User: This site on a phage protein mixes exposed strand edges, greasy side chains and acidic residues. How can a nanobody cover the greasy parts while satisfying the polar ones?

Target: MKKVIVFFNSESAVVVSVMKSITTIIREYPNGEKAHLQIMSAGFPSLTGDHKIVHVASDRDVTSEEIIAAASKLFK

Starting nanobody: QVQLVESGGGVVQTGDSLMLSCTVSGHTSGIKVMGWFRQTPRKQREFVAAIDVRSGVEIYGNSVKGRFTVSRDNAKNMVYLRMNSLKPEDTAVYFCAVGNRSILLLYRESYWDYWGQGTQVTVSS

Predicted starting complex, target first:
Amino acid sequence: MKKVIVFFNSESAVVVSVMKSITTIIREYPNGEKAHLQIMSAGFPSLTGDHKIVHVASDRDVTSEEIIAAASKLFK
Amino acid sequence: QVQLVESGGGVVQTGDSLMLSCTVSGHTSGIKVMGWFRQTPRKQREFVAAIDVRSGVEIYGNSVKGRFTVSRDNAKNMVYLRMNSLKPEDTAVYFCAVGNRSILLLYRESYWDYWGQGTQVTVSS
């Protein structure tokens, strides 16, 4: 299983767990349209020297700062 | 205008490592992300990896699964792709790209403003 931070429909980011083989997150908008969100891996330069990897999927543009913030909040 | 020149491609064996380099020149002050795509004859261009120039945050496509590392040298305006444990399915033309937005939803080619001409990587079994 792997955890994926999902940015969808301008809602607050959420974490889901999926099988490691899964490459896309499927979501549905309120109007019934489906979105296929590619799962990507984000690597962080660590202040402590550790290289951290998180999984992300999004229906919108996200900045590096948004990914950092979501990871810090959701994995505390 | 921005000009990108890839180098480091070639023919290697399964299991080998290879490092691609991309030199970025011209009006580079607006560049905020640098990255790599690849294309095989039968597929659309596939996102490989990218790096945010300021924050250093890296993004990887799912197909490279910890085997590839993107890095950059801001002083030289270069971006690199280190490819380890190469497989025949990594055979492709690899393209360097840069964009002027600090956006990390990067599988969309339309977010990238400038592209190199590509370098061939061929992995023999």

Advisor: Initially, the binder's CDR2 region pairs with a target strand and touches a helix, while CDR3 reaches the loop around target Asp61. Numbering is sequential along each chain. All structures and outcomes here are computed, not measured, with effects judged by comparing predicted interfaces.

User: Say we make Ser102→Pro and Ile103→Leu in the binder's CDR3, where both graze target Val62. Gain, loss or no real change?

Advisor: A large predicted gain, making this the running best. Pro102 rests on target Asp61, and binder Leu105 reaches target Asp59. Proline may stiffen the loop, though neither substitution is isolated.

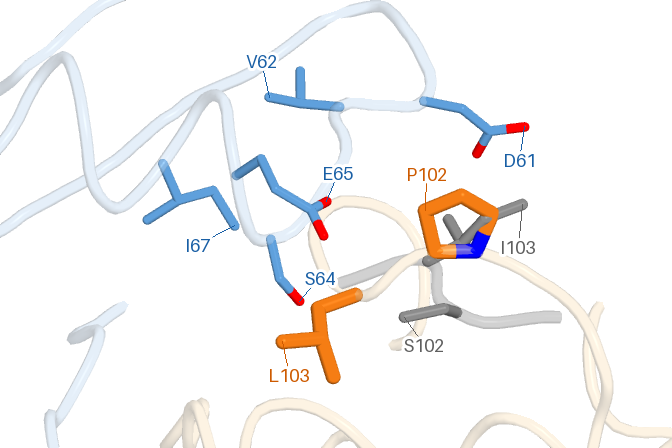
Ser102→Pro and Ile103→Leu near target Asp61 and Val62, with old side chains gray, new ones orange and target residues blue. Throughout, dashed lines are the polar contacts of just the one model drawn; the description keeps to bonds found in a majority of the models.

User: Would Leu103→Ile and Trp112→Tyr be worth keeping? Leu103 brushes target Ser64 and Ile67; Trp112 has no steady contact.

Advisor: No, predicted binding declines. Neither new residue holds the target, and binder Pro102 and Leu104 lose packing, perhaps because the loop settles differently.

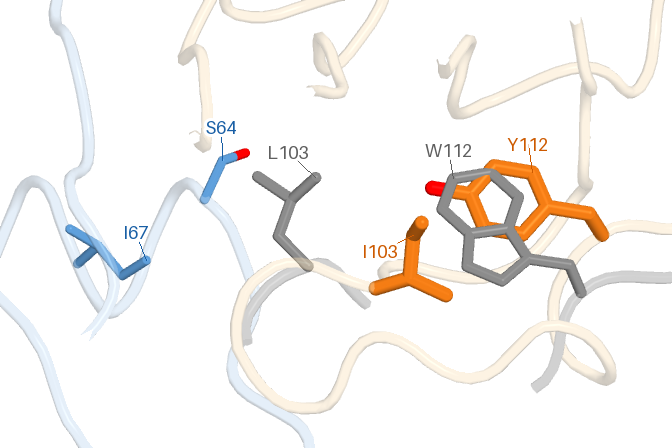
Leu103→Ile and Trp112→Tyr, with target Ser64 and Ile67.

User: Could Asn100→Ser and Leu106→Arg, at CDR3 positions without steady contacts, tighten the hold?

Advisor: No, the modelled hold is looser. Arg106 hydrogen-bonds to the backbone of target Asp59, but the pose shifts and binder Asp52 loses its bond to target Ser64, possibly outweighing that.

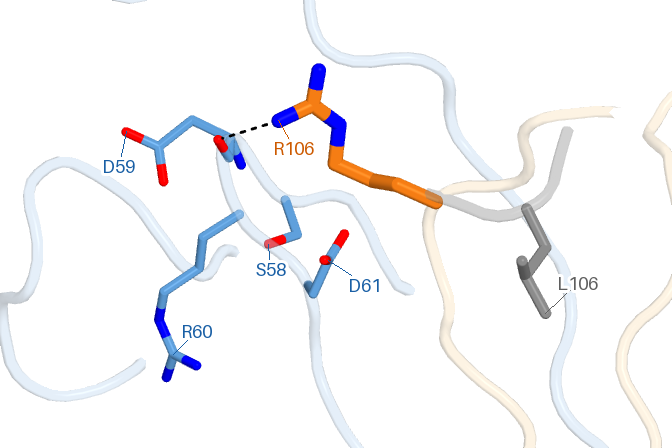
Leu106→Arg beside target Asp59 and Arg60.

User: Do Gly56→Met and Ile59→Asn in CDR2 raise, lower or preserve binding? Gly56 skims target Gly43 and Pro45; Ile59 lies against target Met40 and Ala42.

Advisor: They lower predicted binding sharply, leaving no reliable pose. Polar asparagine probably suits that greasy patch poorly, though methionine may contribute.

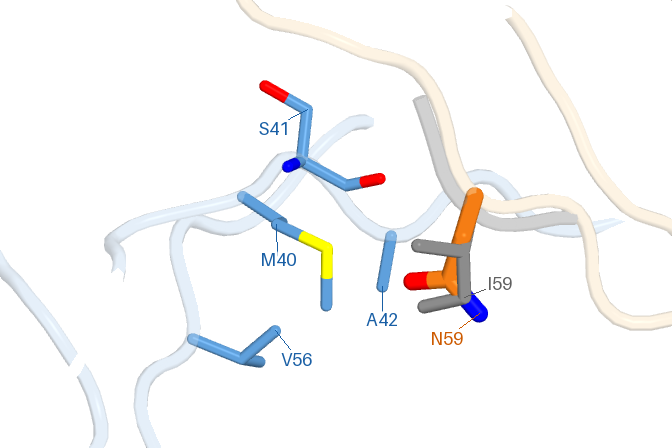
Ile59→Asn, overlaid on the earlier pose, near target Met40 and Ala42.

User: Do Ser55→Thr, Gly56→His, Leu106→Arg and Tyr107→Gln weaken or strengthen the grip? Ser55 hydrogen-bonds to target Ser64 and Tyr107 covers target Gln38 and Met40; the others touch little.

Advisor: They strengthen the predicted grip, and all four carry forward. In a shifted pose, Thr55 keeps its bond and adds packing, His56 meets target Pro45, and Arg106 bonds to the target's loop backbone and forms a salt bridge with Asp61. These additions plausibly outweigh Gln107's loss of contact.

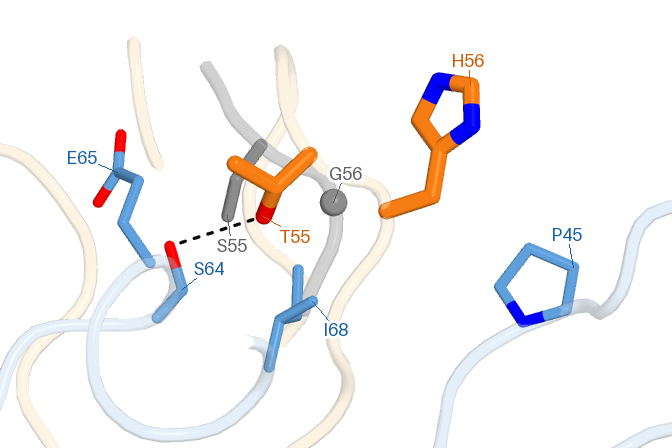
Ser55→Thr and Gly56→His near target Pro45, Ser64 and Glu65.

User: Say we introduce Asp52→Met, Leu104→Phe, Leu105→Ala and Tyr111→Trp. Asp52 bonds to target Ser64, Leu104 and Tyr111 touch target Asp61, and Leu105 nestles among target Met40, Val56, Val62 and Ile67. Gain or loss?

Advisor: A large predicted loss, with no dependable pose. Alanine would leave that hydrophobic pocket underfilled, one possible cause among several.

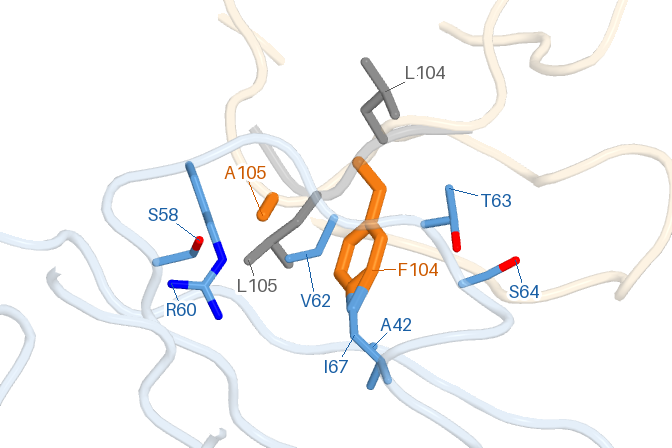
Leu105→Ala and Leu104→Phe near target Val62 and Ile67.

User: Would His56→Tyr, against target Pro45, and Leu105→Tyr, in that pocket, be worth adopting?

Advisor: No, predicted binding declines steeply. Tyr56 still meets target Pro45, and Tyr105 adds hydrogen bonds to the target backbone at Gln38 and Ser58. The contacts don't explain the drop, though the ring may fit the pocket badly.

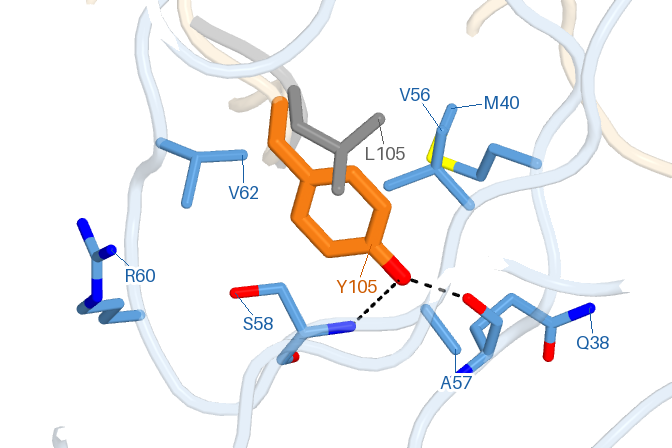
Leu105→Tyr among target Gln38, Met40, Val56 and Ser58.

User: Could Thr55→Ser and Arg106→Leu give a tighter hold? The old residues engage target Ser64 and Asp61, respectively.

Advisor: No, a looser hold is predicted. Ser55 keeps the hydrogen bond but loses packing, and Leu106 makes no steady contact. Threonine's methyl, arginine's polar reach or both seem useful.

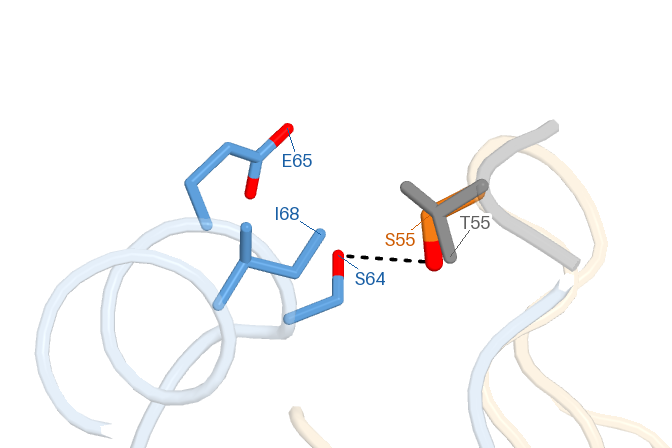
Thr55→Ser beside target Ser64 and Glu65.

User: What do His56→Val, Val57→Asn, Leu105→Trp and Arg106→Glu do to binding? Val57 sits against target Phe44, Ser64 and Ile68; the others hold target Pro45, the pocket and Asp61.

Advisor: They lower it greatly in the prediction, and no credible pose emerges. Tryptophan may crowd the pocket, glutamate may repel target Asp61, and asparagine removes a greasy contact.

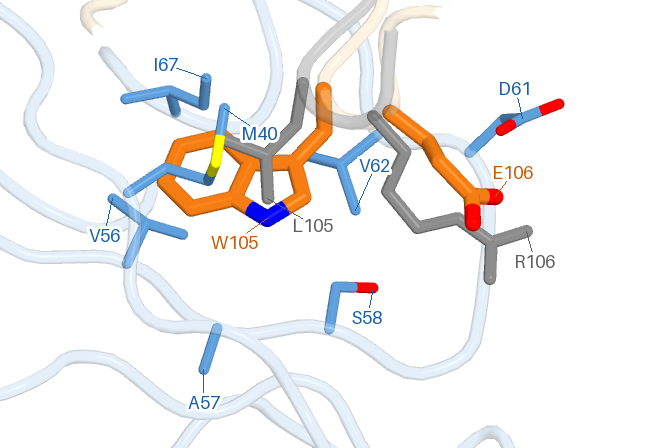
Leu105→Trp and Arg106→Glu, overlaid on the earlier pose, near target Val56 and Asp61.

User: On the present running best, do Leu103→Ile and Trp112→Tyr weaken or strengthen the grip? Leu103 only skims target Val62 to Ser64, and Trp112 has no steady partner.

Advisor: They strengthen the modelled grip and are kept. Ile103 leans on target Asp61, Tyr112 stays clear, and binder Leu104 gains a backbone hydrogen bond with target Val62. This pair hurt earlier, so its effect seems to depend on the surrounding residues and pose.

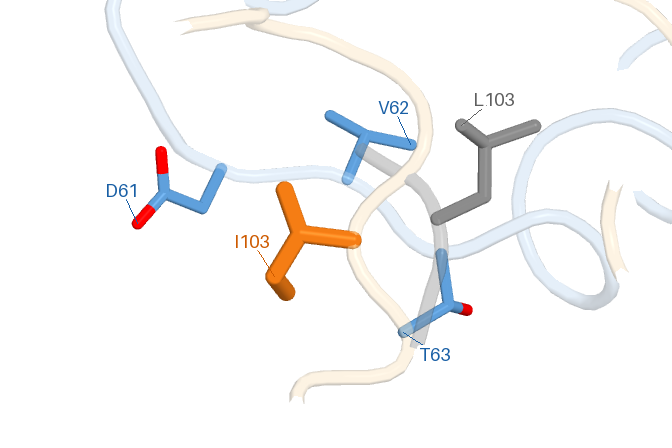
Leu103→Ile near target Asp61 and Val62, with the old binder overlaid on the new pose.

User: Say we make Arg54→Ser, Ile103→Asn, Leu105→Met and Arg106→His. Arg54 forms a salt bridge with target Glu65, Leu105 fills the pocket, and the others touch target Asp61. Gain or loss?

Advisor: A large predicted loss. Met105 stays in the pocket, and Asn103 and His106 still touch target Asp61, but both salt bridges vanish. Histidine may be too short and too weakly charged to replace arginine.

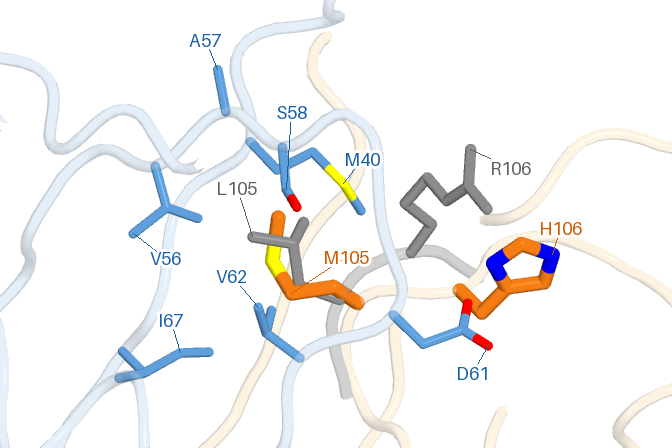
Leu105→Met and Arg106→His near target Met40, Val56 and Asp61.

User: Would just Arg54→Ser and Leu105→Ile, at target Glu65 and the pocket, be worth keeping?

Advisor: Not especially; predicted binding barely changes, so the running best stands. Ser54 loses contact, while Ile105 packs against target Val56, Val62 and Ile67. The Glu65 salt bridge looks dispensable, and the pocket apparently accepts either branched side chain.

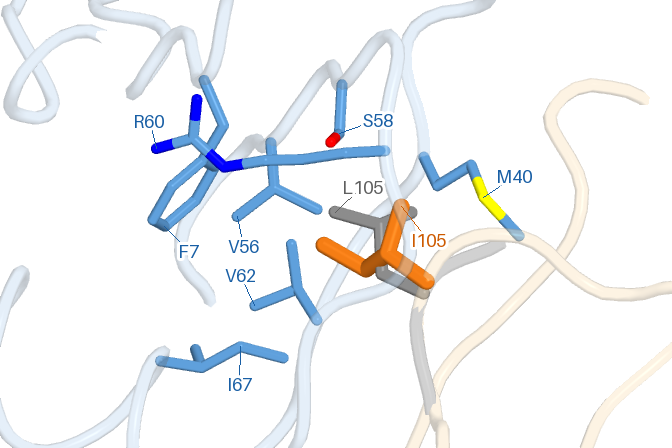
Leu105→Ile among target Val56, Val62 and Ile67.

User: Could Val57→Tyr, Pro102→Ile, Ile103→Tyr and Leu105→Gly tighten the hold? Val57 and Leu105 occupy hydrophobic sites, Pro102 grazes target Thr63, and Ile103 meets target Asp61.

Advisor: No, the predicted hold is far looser, without a trustworthy pose. Glycine would empty the pocket, and tyrosine may overfill Val57's site.

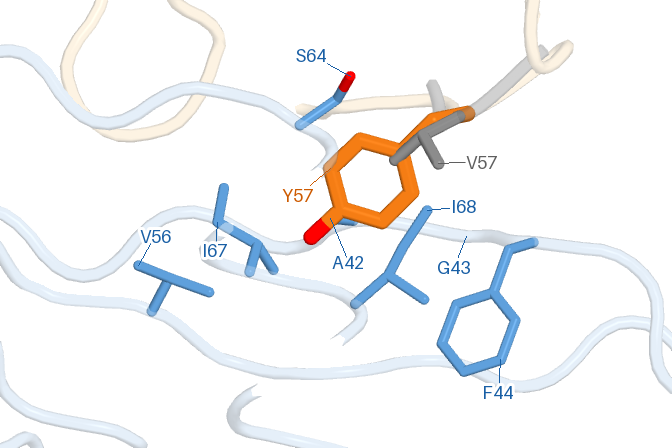
Val57→Tyr near target Phe44 and Ile68.

User: Do Arg54→Lys, Glu58→Lys, Ile103→Val and Arg106→Lys raise or lower binding? Glu58 hydrogen-bonds to target His51; the others contact target Glu65 or Asp61.

Advisor: They lower predicted binding sharply. Val103 keeps its contact, but the His51 bond and both salt bridges disappear. Positive charge alone seems insufficient, perhaps because lysine lacks arginine's broad hydrogen-bonding head.

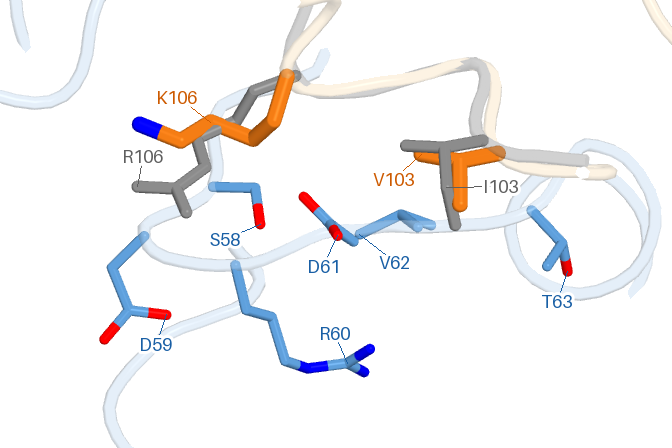
Arg106→Lys and Ile103→Val near target Arg60 and Asp61.

User: Do Arg54→Gly, Thr55→Ser, His56→Gly and Arg106→Leu weaken or strengthen the grip? The old residues touch target Glu65, Ser64, Pro45 and Asp61, respectively.

Advisor: They weaken it in the prediction. The smaller CDR2 residues scarcely reach the target, and Leu106 merely rests on target Arg60. Binder Arg108 picks up a salt bridge to target Asp61, apparently too little compensation.

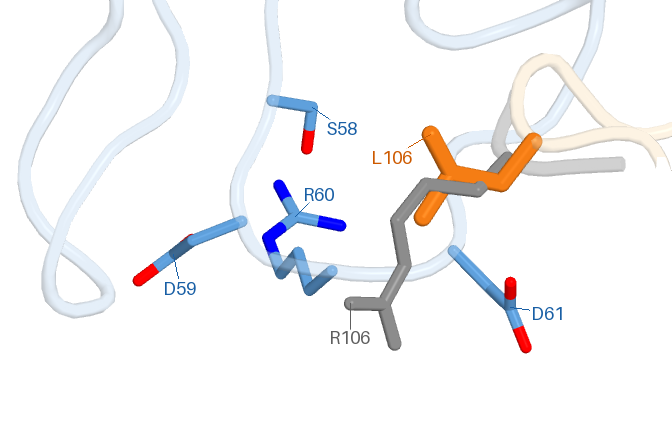
Arg106→Leu beside target Arg60 and Asp61.

User: Say we introduce Asp52→Tyr, Leu104→Gly, Leu105→Tyr and Arg106→Lys. Asp52 bonds to target Ser64, Leu104 covers target Ser64 and Ile67, and the others hold the pocket and target Asp61. Gain or loss?

Advisor: A large predicted loss. Tyr105 again adds hydrogen bonds, but Tyr52 loses the Ser64 bond, Gly104 retains only backbone pairing, and Lys106 forms no salt bridge. Those losses probably dominate.

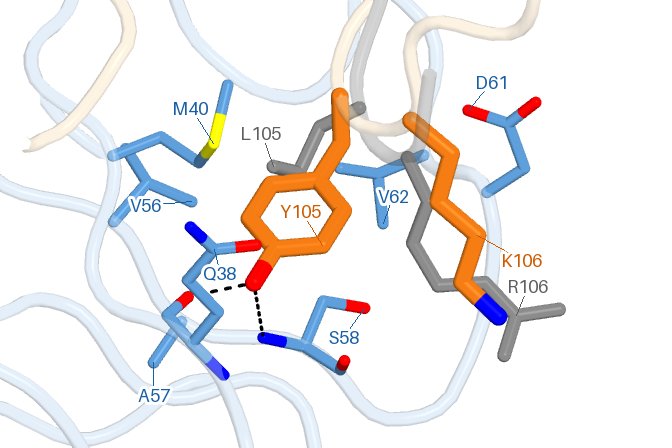
Leu105→Tyr and Arg106→Lys near target Gln38, Ser58 and Asp61.

User: Would Asp52→Phe and Leu104→Lys, replacing those same contacts with target Ser64 and Ile67, be worth adopting?

Advisor: No, predicted binding declines steeply. Phe52 cannot hydrogen-bond to target Ser64, and Lys104 trades its packing and backbone bond for a salt bridge with target Asp61. Packing on target Met40 and Phe44 also suffers, suggesting a wider disturbance.

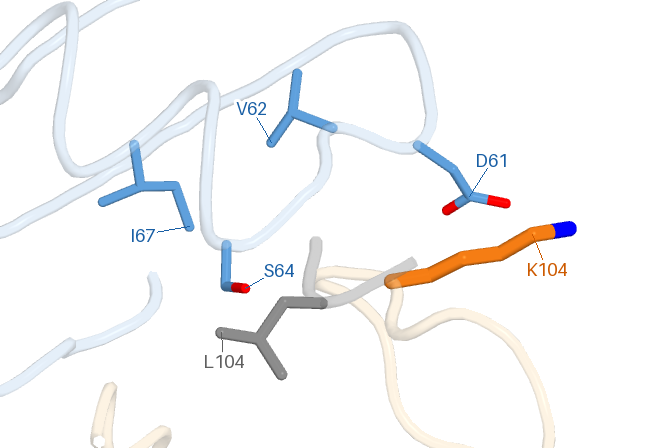
Leu104→Lys near target Asp61 and Ile67.

User: Could Asp52→His and Tyr111→Asn tighten the hold? Asp52 bonds to target Ser64 but lies near the like-charged Glu65; Tyr111 bonds to target Asp61.

Advisor: No, a looser hold is predicted. His52 only packs against target Ser64, Asn111 loses contact, and binder Arg106 loses its salt bridge. Any relief from repulsion seems outweighed.

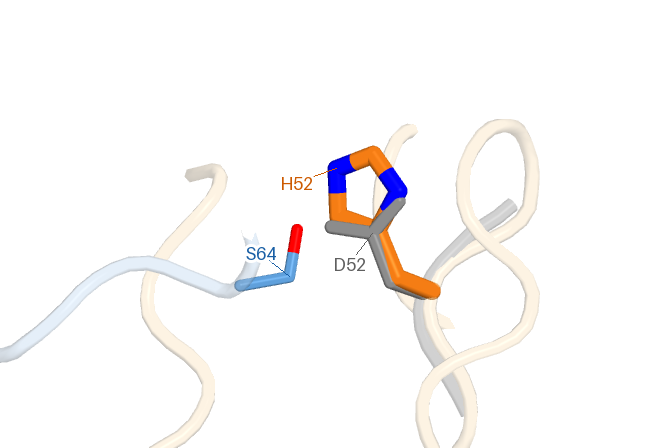
Asp52→His beside target Ser64.

User: Which design is best overall, and what does this target want?

Advisor: The best is predicted to bind far better than the start, with a confidently modelled interface. It carries Ser55→Thr, Gly56→His, Ser102→Pro, Leu106→Arg, Tyr107→Gln and Trp112→Tyr, with position 103 back at isoleucine.

Final nanobody: QVQLVESGGGVVQTGDSLMLSCTVSGHTSGIKVMGWFRQTPRKQREFVAAIDVRTHVEIYGNSVKGRFTVSRDNAKNMVYLRMNSLKPEDTAVYFCAVGNRPILLRQRESYYDYWGQGTQVTVSS

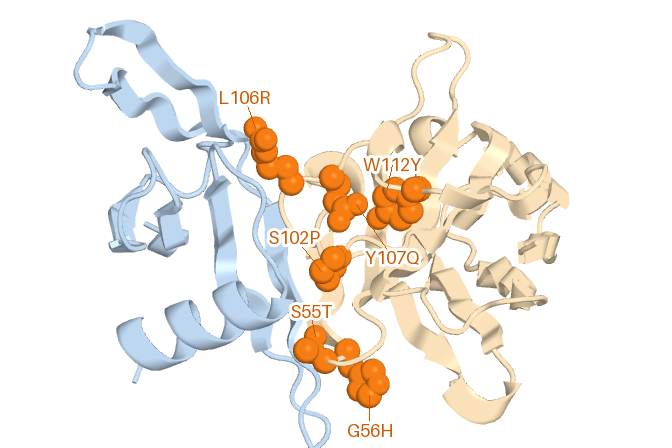
The final complex, with the target pale blue, the binder pale orange and side chains differing from the start as orange spheres.

The predictions favor leucine or isoleucine at binder position 105, in the pocket around target Val56 and Val62, and aliphatic side chains at 57, 59 and 104, against target Phe44, Met40 and Ile67. Backbone pairing links binder Glu58 and Tyr60 to the target strand, and Leu104 and Leu105 to target Val62.

Around that core, they favor binder Asp52 and Thr55 bonding to target Ser64, His56 against target Pro45, Glu58 reaching target His51, and Arg106 and Tyr111 engaging target Asp61.

They disfavor tiny or aromatic residues at 105, polar ones at the greasy positions, and replacing Asp52 or Arg106, even when a new hydrogen bond or salt bridge appears. Since substitutions came in groups, each preference remains an inference.